The starting design is an 82-residue helical minibinder set against an acyl carrier protein from Streptomycetaceae.

Target: MDEEIRQVIAGAPKLRDIVPGLPADADLWDAGMDSVTSVQMMLLLEDHYGVEFPQAVLTRETFTSIRSIGSALAPLLDEQRATPR

Starting design: SEIDESLEEKILAFLEMFDPEIGKRFVKLLRERGGKIELEEFLEIYEELVEKKGIEDEKDKKFIEAMMLYLHEKLQRRIKSQ

Modelled complex:
């Protein structure tokens, strides 16, 4: 999952240069992600996985790293598979 | 048509974490305008929250700004899909 997320968020131009060498638990904001880029990332993830982030997921902790994003997505994807769109 | 209640709930829940009166006021404004609120007004809420709550942490400020941008984009997508 971490590698799939890495590929998806590399669709945001600024993250494309950052994520290839970035550890999955590294802080994206420390690595240079800004507010605009994080929105691009969030929308890319929603579009790719076919989910809409619930309010409980919309936290700074969720979007801190590739790993924390994966931890938040996993339950959403499990729920999506049980009730497909 | 009307703004999806789920998006209104997300906006209210996020703003209420900082200030319930700002959250209630903004959601009332959203309803009054049928969701047609400019990005500048979302960013004014960001500035108001940072100032009123004395938020100094740069990562917190960046995340709050990101959420205002994200919520505005979700709102625009809802309007265009109708």

The binder's fourth helix forms most of the interface. Its middle lays F63, M67, L69 and Y70 across a hydrophobic patch that includes target V39, M42, L43 and L58, while charged residues toward both ends form salt bridges. The first helix adds contacts with target F53, P54 and Q55. Every structure and outcome here is a computed prediction, not a laboratory measurement. Each round alters the running best, initially this design.

## Round 1: D57F/F63V/L69I

Binder D57, in a loop, pairs with target R60. Binder F63 rests on target L58, T59 and R60, and L69 on target S35, V36 and V39. The variant is predicted to underperform the running best and is dropped. F57 loses the salt bridge, V63 trades target L58 and T59 for W29, and I69 keeps only V39. The lost charge pair and aromatic ring are plausible causes.

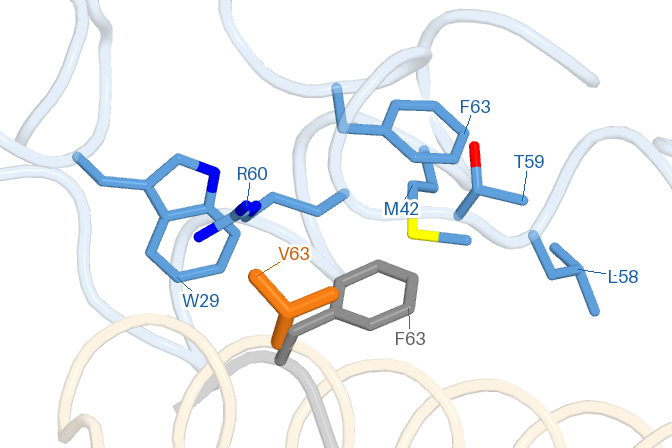
F63V near target W29, L58, T59 and R60, with the old side chain gray, the new one orange and target residues blue. In every panel, a dashed line is a polar contact in that particular model; the discussion ignores those that don't recur across predictions.

## Round 2: A13G/Y70F

Binder A13, in the first helix, touches target Q55. Y70 lies among target V39, M42, L43, E46 and L58 and hydrogen-bonds to E46. The prediction is a probable wash, and neither substitution is kept. G13 makes a backbone hydrogen bond to Q55, and F70 retains all the ring's neighbours, suggesting that the hydroxyl is dispensable.

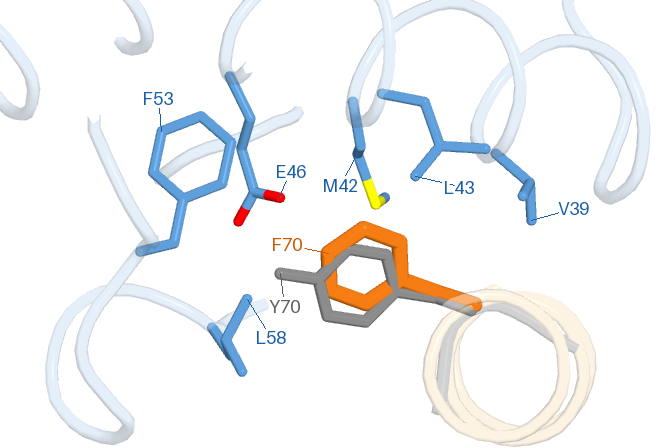
Y70F among target V39, M42, L43, E46 and L58.

## Round 3: F63M/Y70F

Both binder rings change, F63 beside target L58, T59 and R60, and Y70 on the hydrophobic patch. The computed consequence for complex formation is a loss, so the running best stands. M63 reaches only R60, while F70 keeps its place. Since Y70F is tolerated in round 2, the likelier cause is flexible methionine covering less surface than phenylalanine.

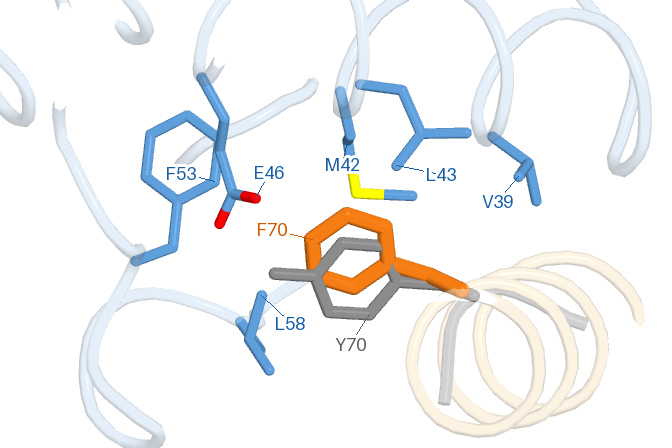
Y70F with target M42, E46, F53 and L58.

## Round 4: D57Q/F63W/M67W

Binder D57 and F63 both engage target R60, and M67 touches target M42 and L58. With these substitutions, predicted affinity falls sharply, and they are discarded. Q57 has no steady partner. W63 extends to target M42 and the target's own F63, while W67 hydrogen-bonds to the L58 backbone but leaves M42. Two tryptophans may crowd the site, compounding the lost salt bridge.

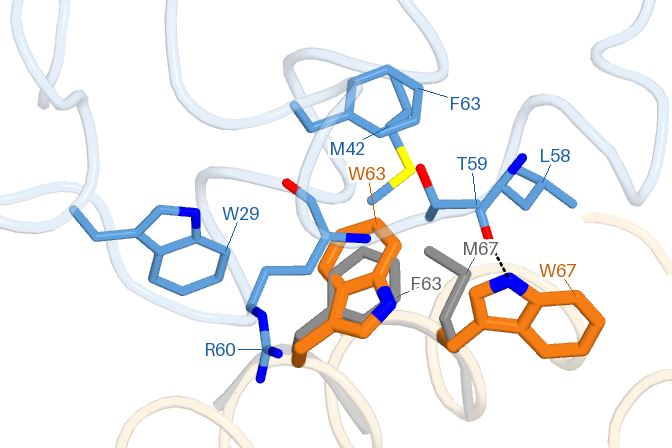
F63W/M67W near target M42, L58, R60 and F63.

## Round 5: D60M/A66L

Binder D60 forms a salt bridge with target R60, and little A66 sits against target S35. Introducing the pair is expected to lower binding greatly, and it is not kept. M60 makes no steady contact; L66 touches target W29, S35, S38 and M42. Binder K59 and M67 both lose contacts, so leucine may wedge the helix away while methionine removes a charge anchor.

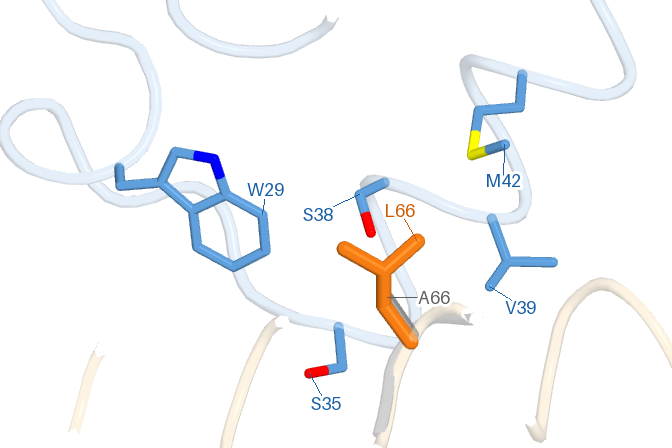
A66L beside target W29, S35, S38 and M42.

## Round 6: K62M/Y70F

Binder K62 leans on target W29 and makes a backbone hydrogen bond to S35; Y70 covers the hydrophobic patch. Here modelled binding stays steady, and the running best is unchanged. M62 preserves both interactions and adds target D34, while F70 sits as before. Lysine's hydrocarbon stem seems more useful here than its charge.

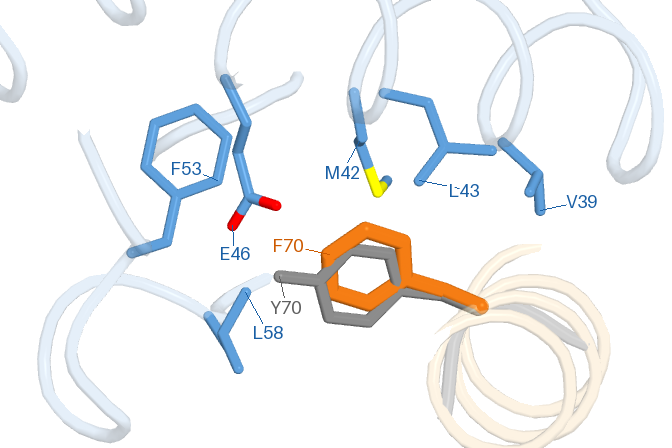
Y70F near target V39, M42, L43 and E46.

## Round 7: Y70F/R78K

Binder Y70 hydrogen-bonds to target E46, and R78, late in the fourth helix, pairs with target E52. The variant is predicted to perform like the running best and is not adopted. F70 lacks the hydrogen bond and K78 finds no steady partner, so neither polar link appears essential.

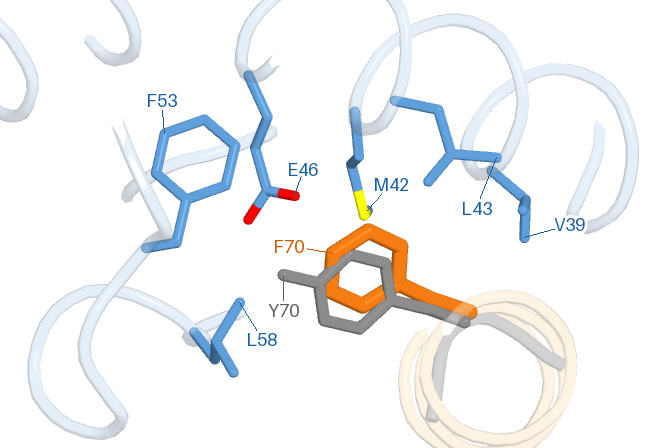
Y70F beside target L43, E46 and F53.

## Round 8: L69Y/R77P/R78Y

Binder L69 touches target S35, V36 and V39. R77 lies against target L43 and pairs with D47, and R78 pairs with target E52. The prediction is a probable severe impairment, and the set is rejected. Y69 touches only V36, and both salt bridges vanish. Proline, lacking a backbone amide hydrogen, may also distort the helix.

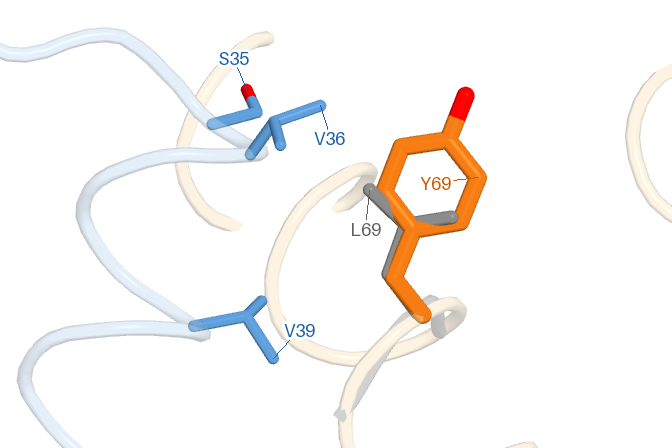
L69Y beside target S35, V36 and V39.

## Round 9: S6D/L69I

Binder S6, in the first helix, has no steady target contact, while L69 spans target S35, V36 and V39. The computed effect on complex formation is a gain, and this becomes the running best. D6 has no steady partner either, and I69 touches only V39, so the contacts do not explain the gain. Aspartate near a helix's start can stabilize it, but neither substitution is tested alone.

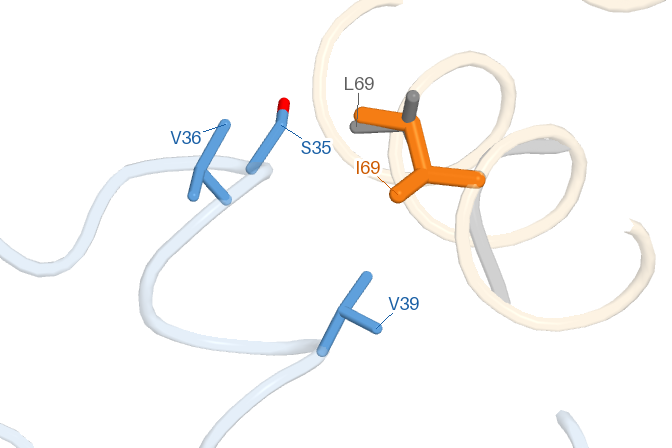
L69I beside target S35, V36 and V39.

## Round 10: L49V/A66G

Binder L49, in the third helix, lacks a steady target contact; A66 meets target S35. With both replaced, predicted affinity holds, and the running best stays. G66 only grazes target S35, S38, V39 and M42. Together with round 5, this suggests that position 66 mainly needs to be small.

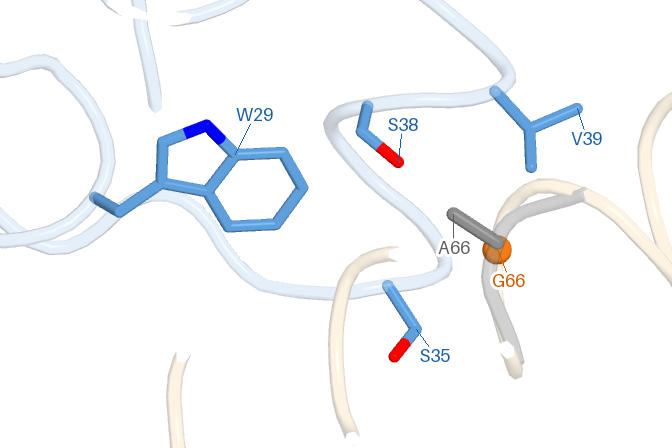
A66G near target W29, S35, S38 and V39.

## Round 11: A13G/E73V

Binder A13 touches target Q55, and E73 lies against target L43. Introducing the pair is expected to leave binding intact, and it is not carried forward. G13 again hydrogen-bonds through its backbone to Q55, and V73 still meets L43, a contact that probably needs no charge.

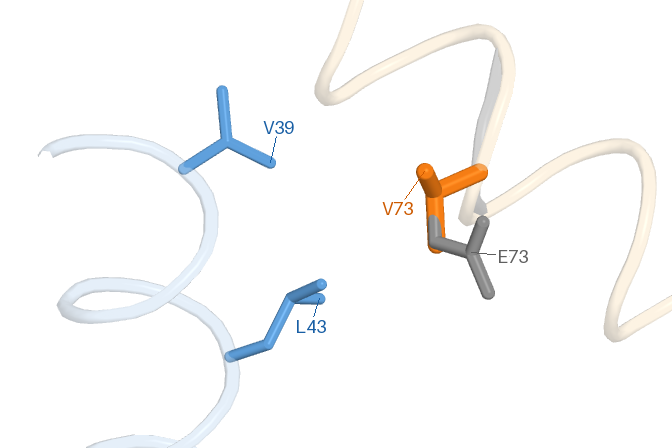
E73V beside target V39 and L43.

## Round 12: G23A/Y70F/R78K

Binder G23, in the second helix, has no steady target contact. Y70 occupies the hydrophobic patch, and R78 pairs with target E52. Here modelled binding rises, and all three substitutions enter the running best. F70 keeps the patch, K78 pairs with E52, and binder K74 and R77 settle against target E46 and L43, respectively. A23 gains no contact but may stiffen its helix. The neutral result for Y70F/R78K in round 7 points toward G23A, although the background now also carries S6D/L69I.

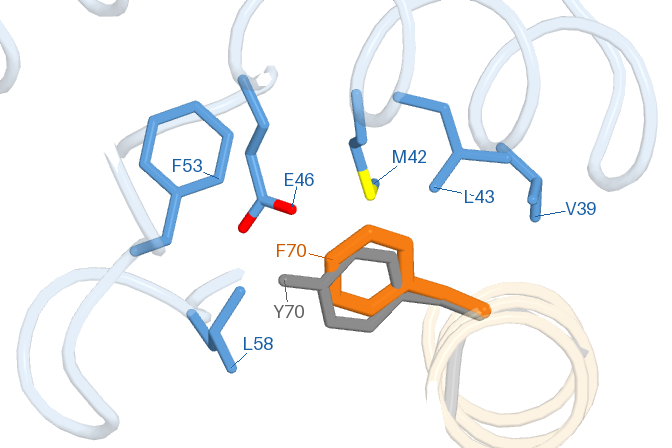
Y70F among target V39, M42, L43, E46 and L58.

## Round 13: K10L/E73W

Binder K10, in the first helix, hydrogen-bonds to the backbone of target F53 and touches P54; E73 meets target L43. The variant is predicted to underperform the running best and is dropped. L10 touches target P54, Q55 and L58 without the hydrogen bond. W73 keeps L43, but binder K74 and R77 lose the packing gained in round 12, perhaps displaced by its bulk.

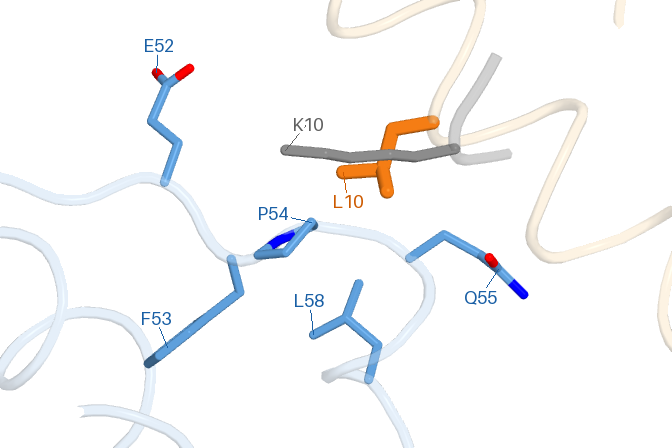
K10L near target F53, P54, Q55 and L58.

## Round 14: K10T/L12Y

Binder K10 engages target F53 and P54, while nearby L12 has no steady target contact. The prediction is a probable wash, leaving the running best in place. T10 touches target Q55 instead, and Y12 gains no partner. The lysine's hydrogen bond appears dispensable, at least in this pairing.

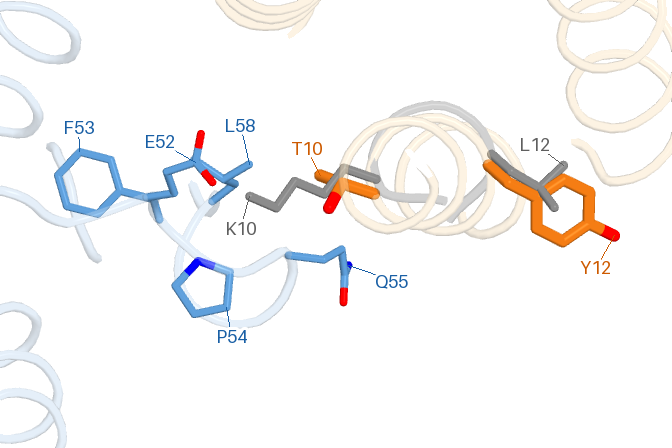
K10T/L12Y with target F53, P54 and Q55.

## Round 15: K10T/K80A

Binder K10, beside target F53 and P54, now changes along with K80, which lies near the chain's end without a steady target contact. The computed consequence is a large loss, and the pair is discarded. The binder can no longer be placed reliably on the target. Round 14 casts suspicion on K80A or the combination, but the contacts offer no explanation.

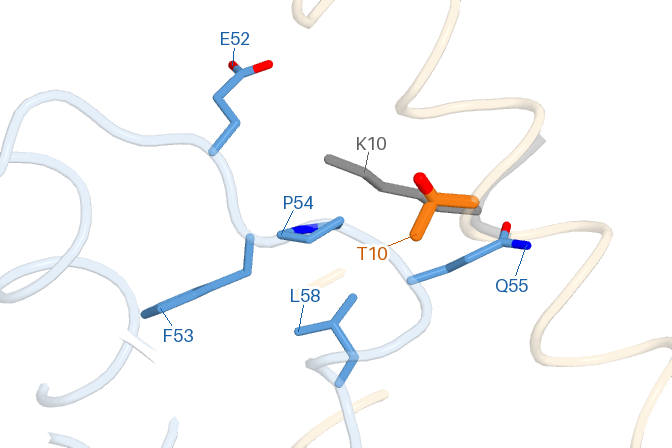
K10T laid onto the earlier design's pose, near target F53, P54 and Q55.

## Round 16: D60Y/F63Y/E65L

Binder D60 pairs with target R60, binder F63 covers target L58, T59 and R60, and E65 hydrogen-bonds to target S35. With these substitutions, predicted affinity falls steeply, and none is kept. No dependable arrangement of the complex emerges. Removing two polar anchors while adding a hydroxyl to a packed ring could account for this, though the effects cannot be separated.

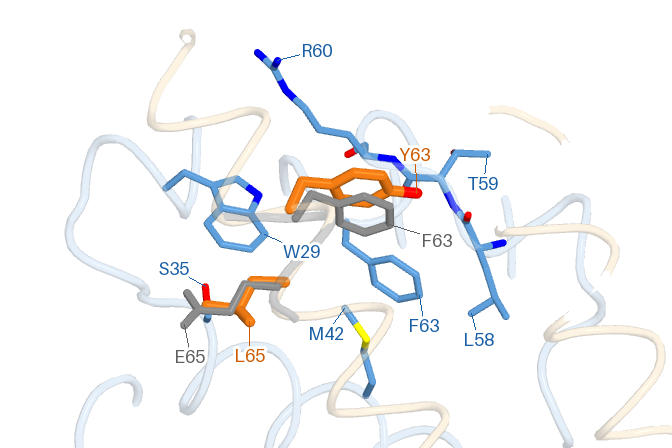
F63Y/E65L laid onto the earlier design's pose, near target S35, L58, T59 and R60.

## Round 17: K59N/R77Y

Binder K59 pairs with target D27 and D30 and lies against W29 and the like-charged R60. Binder R77 engages target L43 and D47. Introducing the pair is expected to lower binding, so the running best stands. N59 makes only a hydrogen bond to D30, and Y77 has no steady contact. Losing salt bridges at both ends of the helix probably outweighs any relief of repulsion.

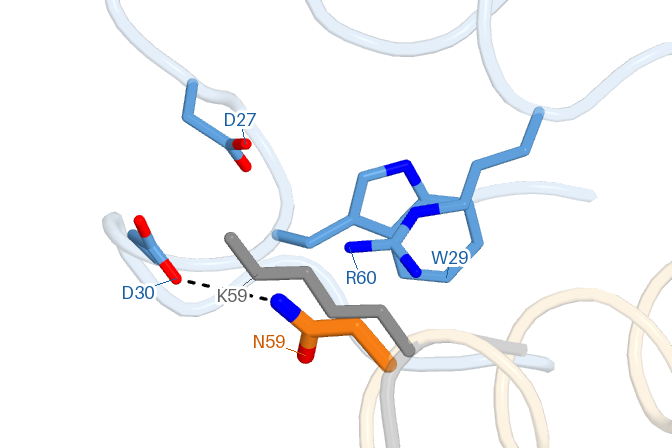
K59N near target D27, W29, D30 and R60.

## Round 18: K62L/F70I/E73R

Binder K62 meets target W29 and S35, F70 spans the hydrophobic patch, and E73 touches target L43. Here modelled binding drops greatly, and the set is rejected. L62 keeps the backbone hydrogen bond but leaves W29, I70 reaches only target V39 and M42, and R73 still touches L43. The missing ring is a likely cause, and R73 may repel binder K74, R77 and K78, which all lose contacts.

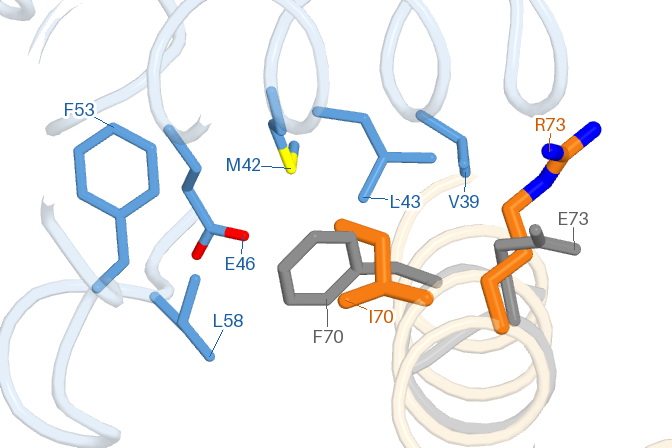
F70I/E73R among target V39, M42, L43, E46 and L58.

## What the predictions favor

The overall best is the round 12 design, carrying S6D/G23A/L69I/Y70F/R78K. It is predicted to bind far better than the start, with a confidently modelled interface.

Final design: SEIDEDLEEKILAFLEMFDPEIAKRFVKLLRERGGKIELEEFLEIYEELVEKKGIEDEKDKKFIEAMMIFLHEKLQRKIKSQ

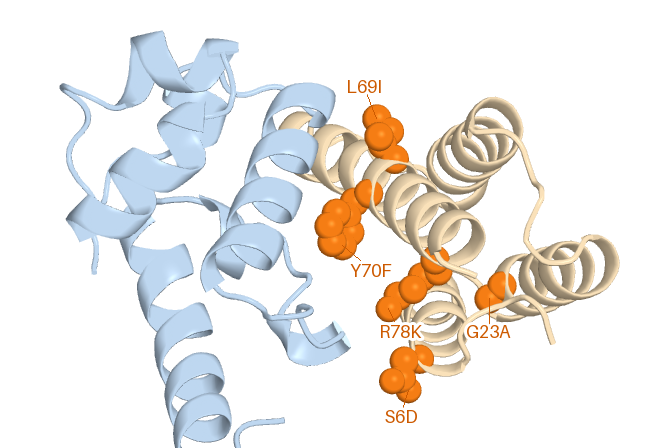
The whole final complex, with the target pale blue, the binder pale orange and side chains that differ from the start as orange spheres.

Because substitutions come in groups, each positional preference is an inference. The predictions favor two aromatic anchors on the binder: phenylalanine at 63, against target L58, T59 and R60, and phenylalanine or tyrosine at 70, over target V39, M42, L43 and L58. Around these they favor a small residue at binder position 66, methionine at 67, isoleucine or leucine at 69, and a long unbranched side chain at 62 to reach target W29.

At the rim they favor complementary polar groups: binder D57 and D60 for target R60, K59 for target D27 and D30, E65 for target S35, K74 for target E46 and E52, and R77 for target D47. Binder positions 13 and 78 tolerate conservative changes, 73 accepts valine, and the evidence at 10 is mixed. Both gains include a substitution without steady target contact, so helix stability may also matter.

The predictions disfavor variants that remove either ring, put bulky residues at 66, 67 or 73, place proline in the contact helix, or give up the salt bridges to target R60 and D47.